A tryptophan on a helix of acylphosphatase was the landmark of this site, which ran from that helix across a short strand to the target's C-terminal tail. The binder was a nanobody, numbered here sequentially along its chain rather than by an antibody scheme. All structures and binding outcomes were computer predictions, not measurements.

Target sequence: MMPLKEAYVRVSGIVQGVGYRWQAIQKAESLGLKGWIRNRPDGDVDAILQGEETAVMDMIDWMRKGPPHAVVRNVSVQWSFPVNLFEDFRIRGY

Starting nanobody: DVQLQASGGGSVQAGGSLRLSCVASQNISSFYAMGWYRQVPGSQRERVALISSDKTNYAGSVEGRFTISRDNAKNSIYLQMNNLKPEDSAVYYCRALSKRSYWGQGTQVTVSS

The predicted pose of the binder on its target:
Amino acid sequence: MMPLKEAYVRVSGIVQGVGYRWQAIQKAESLGLKGWIRNRPDGDVDAILQGEETAVMDMIDWMRKGPPHAVVRNVSVQWSFPVNLFEDFRIRGY
Amino acid sequence: DVQLQASGGGSVQAGGSLRLSCVASQNISSFYAMGWYRQVPGSQRERVALISSDKTNYAGSVEGRFTISRDNAKNSIYLQMNNLKPEDSAVYYCRALSKRSYWGQGTQVTVSS
Repeated sequence: MMPLKEAYVRVSGIVQGVGYRWQAIQKAESLGLKGWIRNRPDGDVDAILQGEETAVMDMIDWMRKGPPHAVVRNVSVQWSFPVNLFEDFRIRGY
Repeated sequence: DVQLQASGGGSVQAGGSLRLSCVASQNISSFYAMGWYRQVPGSQRERVALISSDKTNYAGSVEGRFTISRDNAKNSIYLQMNNLKPEDSAVYYCRALSKRSYWGQGTQVTVSS
């Protein structure tokens, strides 16, 4: 059994209004990840990614690129121990 | 709170068609997206199709065979399933994707060869 990993990811750039959350939900679900993704009031996107380590890393790699019209300038990643288990991958409000 | 009622499942022969319906208890135009997921025993639910106000997405295994649609006036989404295969057999769940995740009761689809 592979250990469960969790990452908090924050993305800056031109990342809102470009379909980021739409594509992120689909990518995260295809990787079997749980958690959430959110548009922040400051224009950033952040997310919690919970799942197998390789799946989390693959999702982060995708988030560095984003959808076709995104301009990703910075991605910060904070790994943590998963305390609250998620049952699905969803959007979240701020 | 949001309630979702899925219906339209049943048994069909391979190559047949079914149409699933999901009625929400609230105005669906306020959701980020809605969709259909399916689950076989022992597996996690997998996405089949998603629909938002302006976009659709399909799992590769169903693309070209299934069509998701949305009727805001009836607070409903639908899944037209054509050319069904035995591997499409599953419990199909309706989902509303919002700040919360809402799940409907499943409806069983069984495709025999």

In the starting model, the target's tryptophan, W22, lay against binder residues Y32, L50, S52 and K55. Further along the helix, target Q26 met binder N57 and R47, and target E29 met binder Y37, R47 and R95. The nanobody's CDR3 loop followed the target from D88 to G93. Each variant was made from the running best, initially this starting design, and compared with it.

The first variant was I51→Y in CDR2, where the isoleucine only grazed target W22. Predicted binding was essentially unchanged, and the edit was not kept. The nanobody adopted a different pose, with the tyrosine brushing target M1, so this said little about what position 51 needed in the original arrangement.

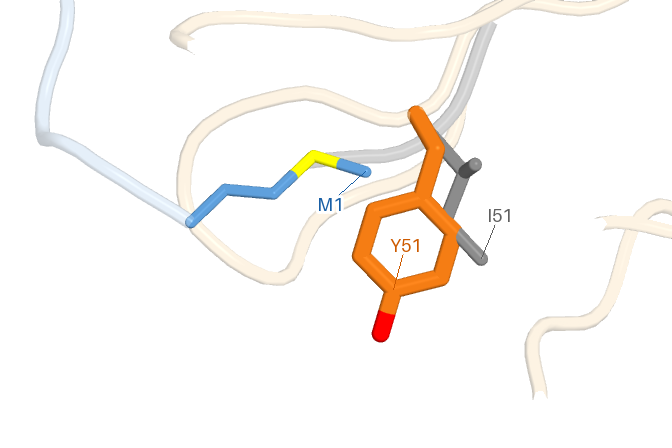
I51→Y near target M1, with the old binder laid onto the new pose; in the close-ups the old side chain is gray, the new one orange and target residues blue. The close-ups each come from a single predicted structure, whose polar contacts are dashed; the text goes by what most predictions agree on, which may be fewer bonds.

N57→L replaced a CDR2 asparagine that packed against target Q26 and hydrogen-bonded to it. The variant was predicted to bind far worse, and no reliable pose emerged. Leucine is close to asparagine in size but has no amide, so it probably left the glutamine's polar end without a partner.

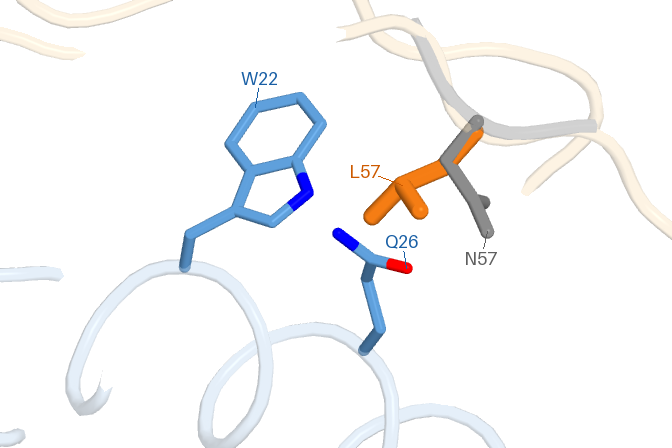
N57→L laid onto the earlier pose, with target W22 and Q26.

Y32→M + S98→Y changed two loops. In CDR1, Y32 packed against target R21, W22, I25 and I91 and hydrogen-bonded to the W22 backbone, while S98 in CDR3 skimmed I91. Together the edits were predicted to destabilize the complex severely. The model could not place the nanobody with confidence. Losing a ring at 32 or adding bulk at 98 might each have been responsible.

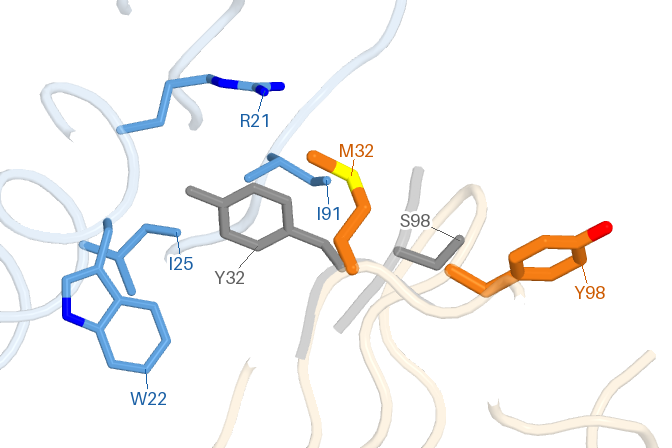
Y32→M + S98→Y laid onto the earlier pose, with target R21, W22, I25 and I91.

S98→N altered only the serine at the edge of target I91. Predicted binding was worse. The asparagine made the same marginal contact, but neighboring binder L97 lost its packing on target I25. The larger side chain may have shifted CDR3 while gaining nothing itself.

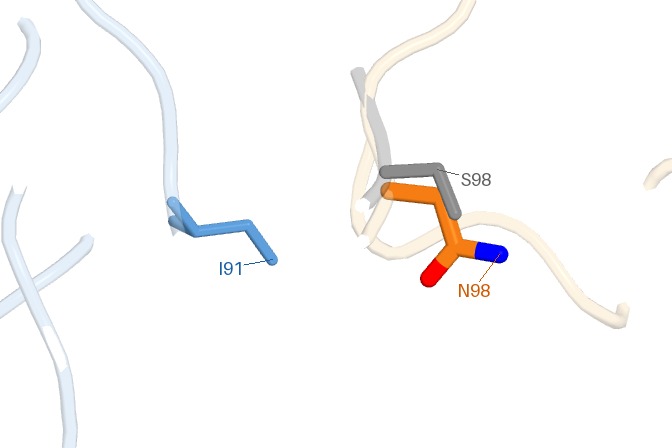
S98→N beside target I91.

In Y32→I + L50→R, the tyrosine lying among target R21, W22, I25 and I91 was exchanged along with a CDR2 leucine that packed on W22. This pair was predicted to bind much worse and gave no dependable pose. It removed an aromatic ring from one contact with the tryptophan and put a charge at another, near the target's own R21. Either could have been costly.

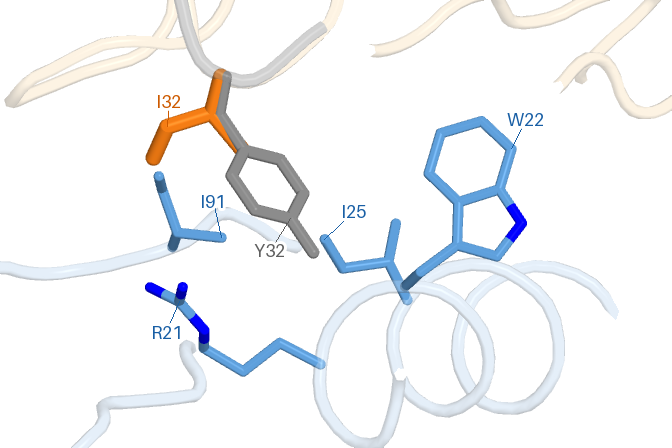
Y32→I laid onto the earlier pose, with target R21, W22, I25 and I91.

Y32→N changed that tyrosine alone, with its broad packing and its hydrogen bond to the target's W22 backbone. The prediction was a strongly destabilized complex, with no settled binding mode. Asparagine can form hydrogen bonds, but it was probably too small and polar to cover the greasy surface of target W22, I25 and I91.

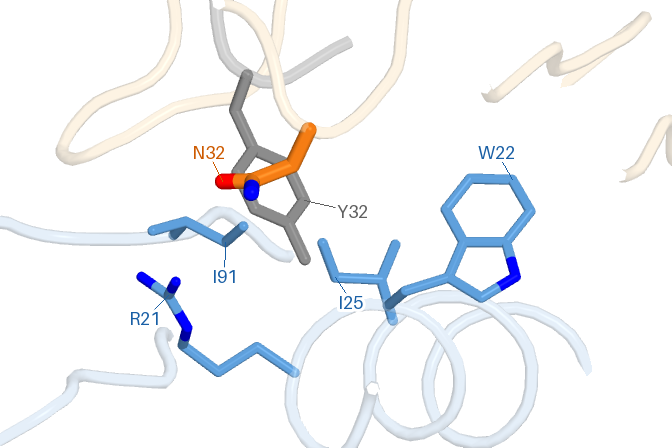
Y32→N with target R21, W22, I25 and I91.

N57→I put a branched hydrocarbon in place of the binder's amide partner for target Q26. Much worse binding was predicted, and the pose was uncertain. Leucine and isoleucine differ in shape yet fared alike, which suggested that nonpolar packing could not replace the asparagine's hydrogen bond.

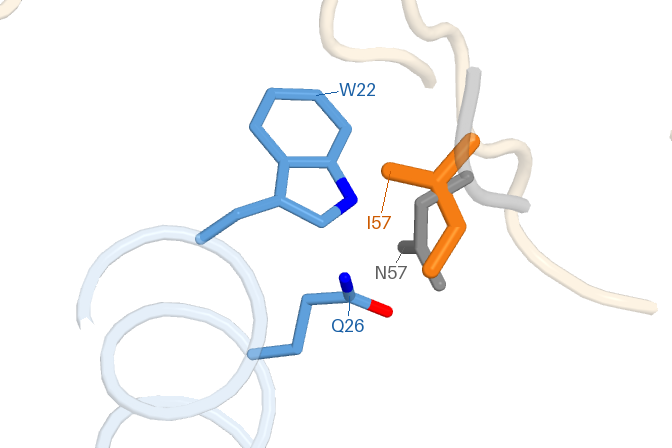
N57→I with target W22 and Q26.

Y32→F removed just the hydroxyl from the ring that rested on target R21, W22, I25 and I91 and bonded to the W22 backbone. This edit was predicted to stabilize the complex, and the variant became the running best. Phenylalanine kept the packing on all those residues without the hydrogen bond. The ring was evidently the useful part, and the hydroxyl may have cost more to strip of water than its bond repaid.

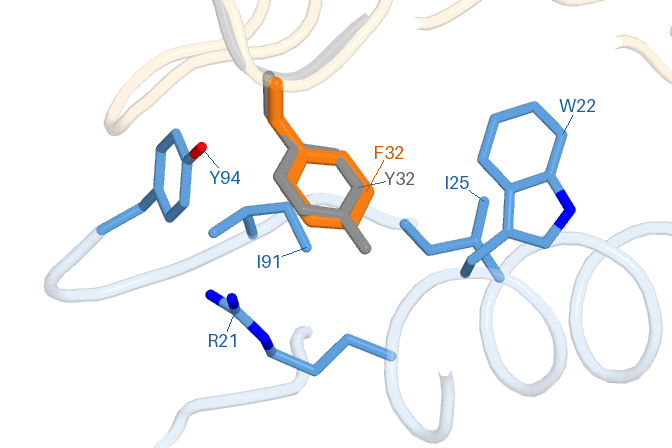
Y32→F with target R21, W22, I25, I91 and Y94.

F32→D then set a short acid where the phenylalanine had packed on target R21, W22, I25 and I91. It was predicted to bind far worse, and no convincing pose was found. Whatever attraction R21 offered, it seemingly could not pay for losing the ring and placing a charge against a largely hydrophobic patch.

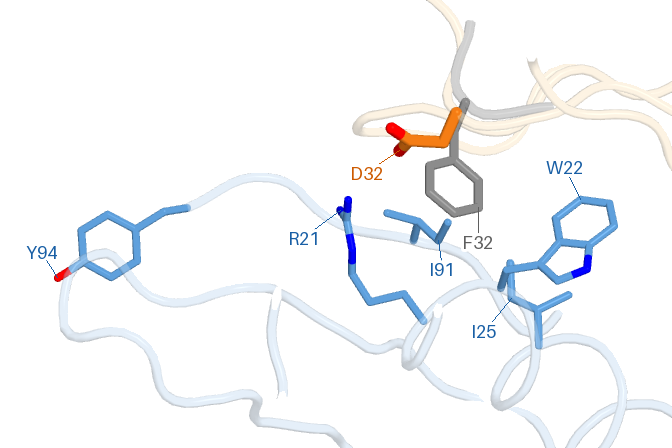
F32→D with target R21, W22, I25, I91 and Y94.

F31→L + F32→V exchanged adjacent CDR1 rings. F31 had no consistent contact with the target, whereas F32 covered the patch around W22. Marked destabilization was predicted, again without a trustworthy pose. The result fitted a need for an aromatic residue at 32, although the edit at 31 could also have contributed.

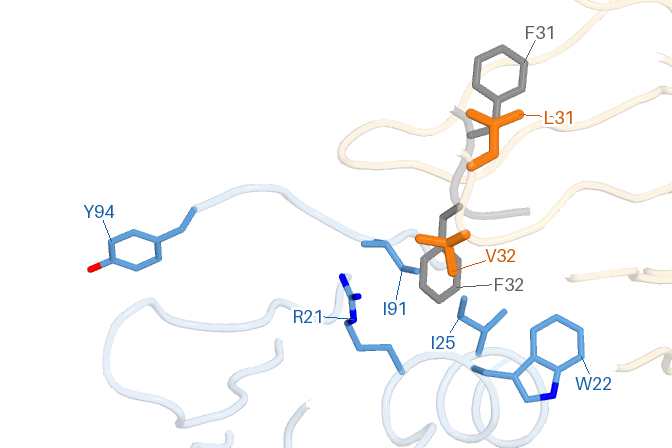
F31→L + F32→V with target R21, W22, I25, I91 and Y94.

S30→R + K99→D combined a CDR1 position that had no stable target contact with a CDR3 lysine that packed on target G93. The variant was predicted to bind better and took over as the running best, carrying both edits forward. Binder R30 just reached target Y94. D99 hydrogen-bonded through its own backbone to target R90, and also bonded to the backbone of G93. An acid plausibly suited a stretch bearing R90 and R92 better than a lysine did, but neither edit was tested alone, so the gain belonged to the pair.

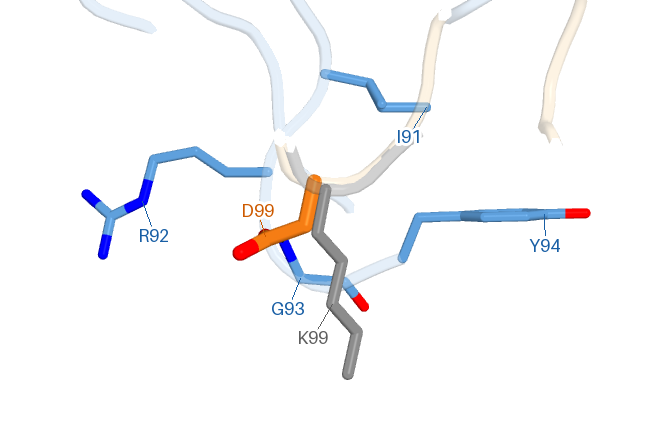
K99→D with target I91, R92, G93 and Y94.

S98→V replaced a serine that now lightly touched target I91 and Y94. The complex was predicted to be destabilized. Valine only brushed I91, while binder L97 came away from target I25 and R90, and binder D99 lost its bond to the G93 backbone. New packing between binder N57 and target W22 did not make up for this. As with asparagine, a bigger residue at 98 appeared to unsettle its neighbors.

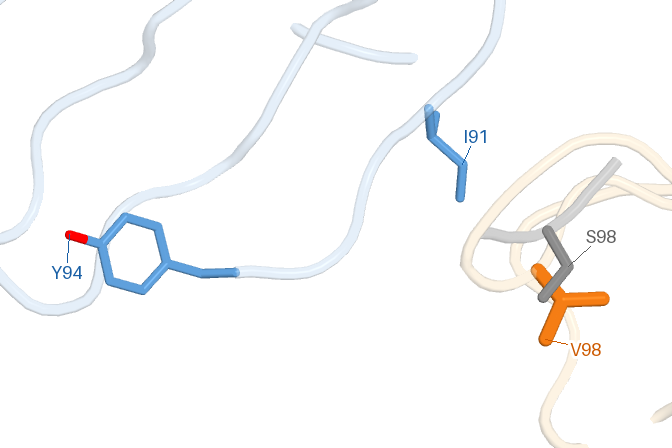
S98→V with target I91 and Y94.

L50→D converted the leucine lying on target W22 into an acid. Predicted binding fell steeply, and the nanobody had no well-defined position. A carboxylate is poorly solvated against the face of an indole ring, so a nonpolar side chain was probably needed here. That would also fit the earlier pair containing arginine at 50.

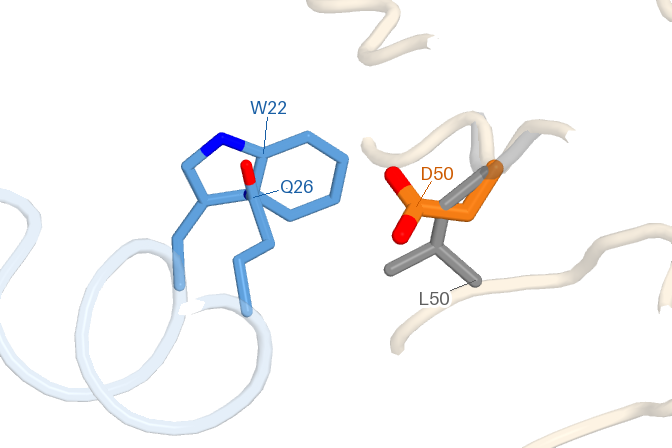
L50→D laid onto the earlier pose, with target W22 and Q26.

D99→Y substituted a ring for the aspartate that hydrogen-bonded to target R90 and the G93 backbone. This variant was predicted to bind worse. The tyrosine packed along target I91, R92 and G93, but the hydrogen bonds were gone. The tail seemed to favor a short polar partner over broader packing, which lent some support to the aspartate's part in the earlier gain.

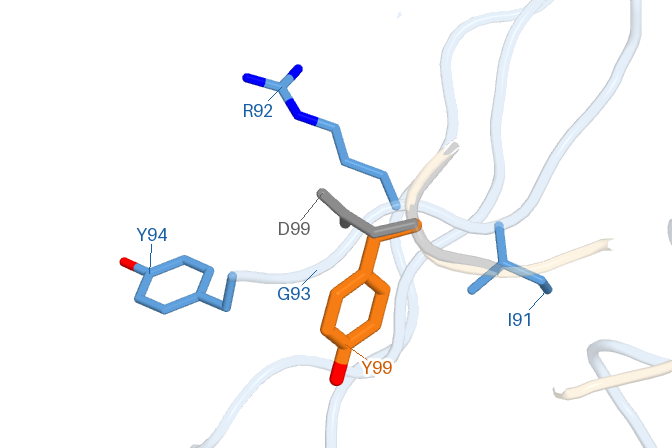
D99→Y with target I91, R92, G93 and Y94.

F31→Q changed a CDR1 phenylalanine whose only contact was a glancing one with target Y94. It was predicted to destabilize the complex greatly. Glutamine made no lasting contact, and over in CDR3, L97 lost its packing on target R90 and D99 its bond to the G93 backbone. The slight direct contact did not explain so large an effect. F31 may have helped to hold the binder's loops in shape.

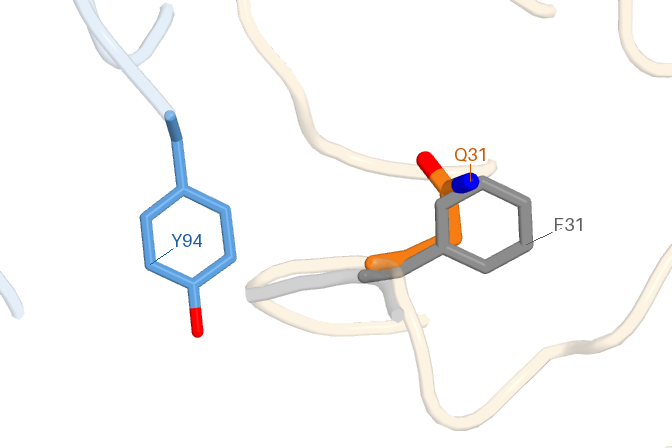
F31→Q with target Y94.

L97→V shortened a CDR3 leucine that packed on target I25, R90 and I91. Binding was predicted to be better, making this variant the running best. Valine retained only the contact with I25, and binder F32 no longer packed on that residue. In exchange, binder S98 and D99 both formed backbone-to-backbone hydrogen bonds with target I91, and binder R95 packed on target D88. The smaller side chain probably let CDR3 lie closer to the target's strand, and valine's preference for an extended backbone may have helped.

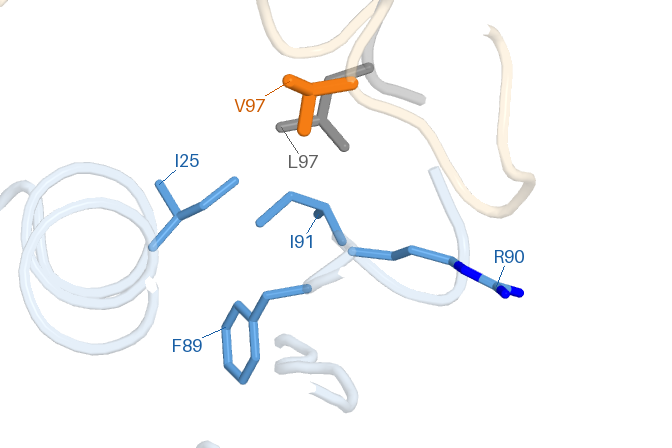
L97→V with target I25, F89, R90 and I91.

K55→L + S98→T replaced a CDR2 lysine that packed on target W22 and the serine whose backbone now paired with target I91. The combination was predicted to bind far worse. Both new residues preserved those interactions, yet binder V97 lost target I25, and binder S101 lost its packing and hydrogen bond with target E87. Disturbed CDR3 contacts echoed the asparagine and valine variants at 98, but a cost from the leucine at 55 could not be excluded.

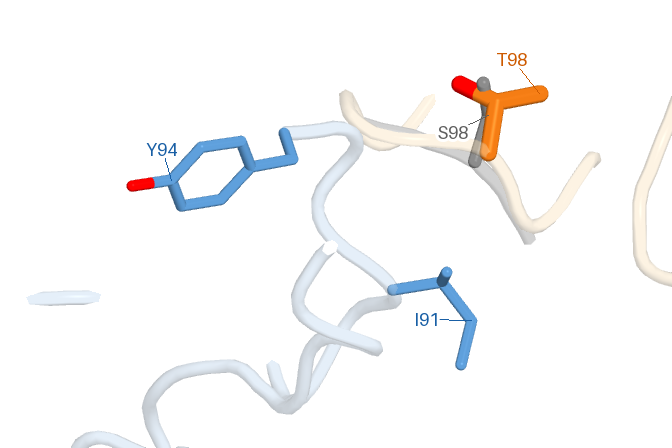
S98→T with target I91 and Y94.

The best design overall carried S30→R + Y32→F + L97→V + K99→D. It was predicted to bind far better than the starting nanobody, with a confidently modelled interface.

Final nanobody: DVQLQASGGGSVQAGGSLRLSCVASQNISRFFAMGWYRQVPGSQRERVALISSDKTNYAGSVEGRFTISRDNAKNSIYLQMNNLKPEDSAVYYCRAVSDRSYWGQGTQVTVSS

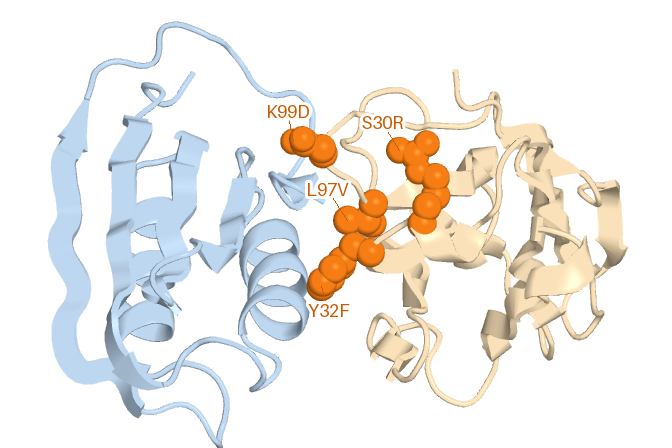
The whole final complex, with the target pale blue, the binder pale orange and side chains that differ from the start as orange spheres.

Around target W22, the predictions favored an aromatic ring at binder position 32, with phenylalanine ahead of tyrosine. In the final model it also packed on target R21, I91 and Y94. They favored nonpolar L50 against the tryptophan, the amide of N57 against target Q26, and keeping F31 despite its minimal contact. Binder Y37, R47, R95, S101 and W103 supplied hydrogen bonds and salt bridges to the target's acidic E29, E87 and D88, though none of these binder positions was varied.

Along the target's strand and tail, the predictions favored a compact CDR3 able to pair backbone with I91: valine at 97, serine at 98 and aspartate at 99, the aspartate having arrived together with arginine at 30. The changes they disfavored were loss of the ring at 31 or 32, charge at 50, hydrocarbon side chains at 57, a tyrosine at 99, and every residue larger than serine that was tried at 98.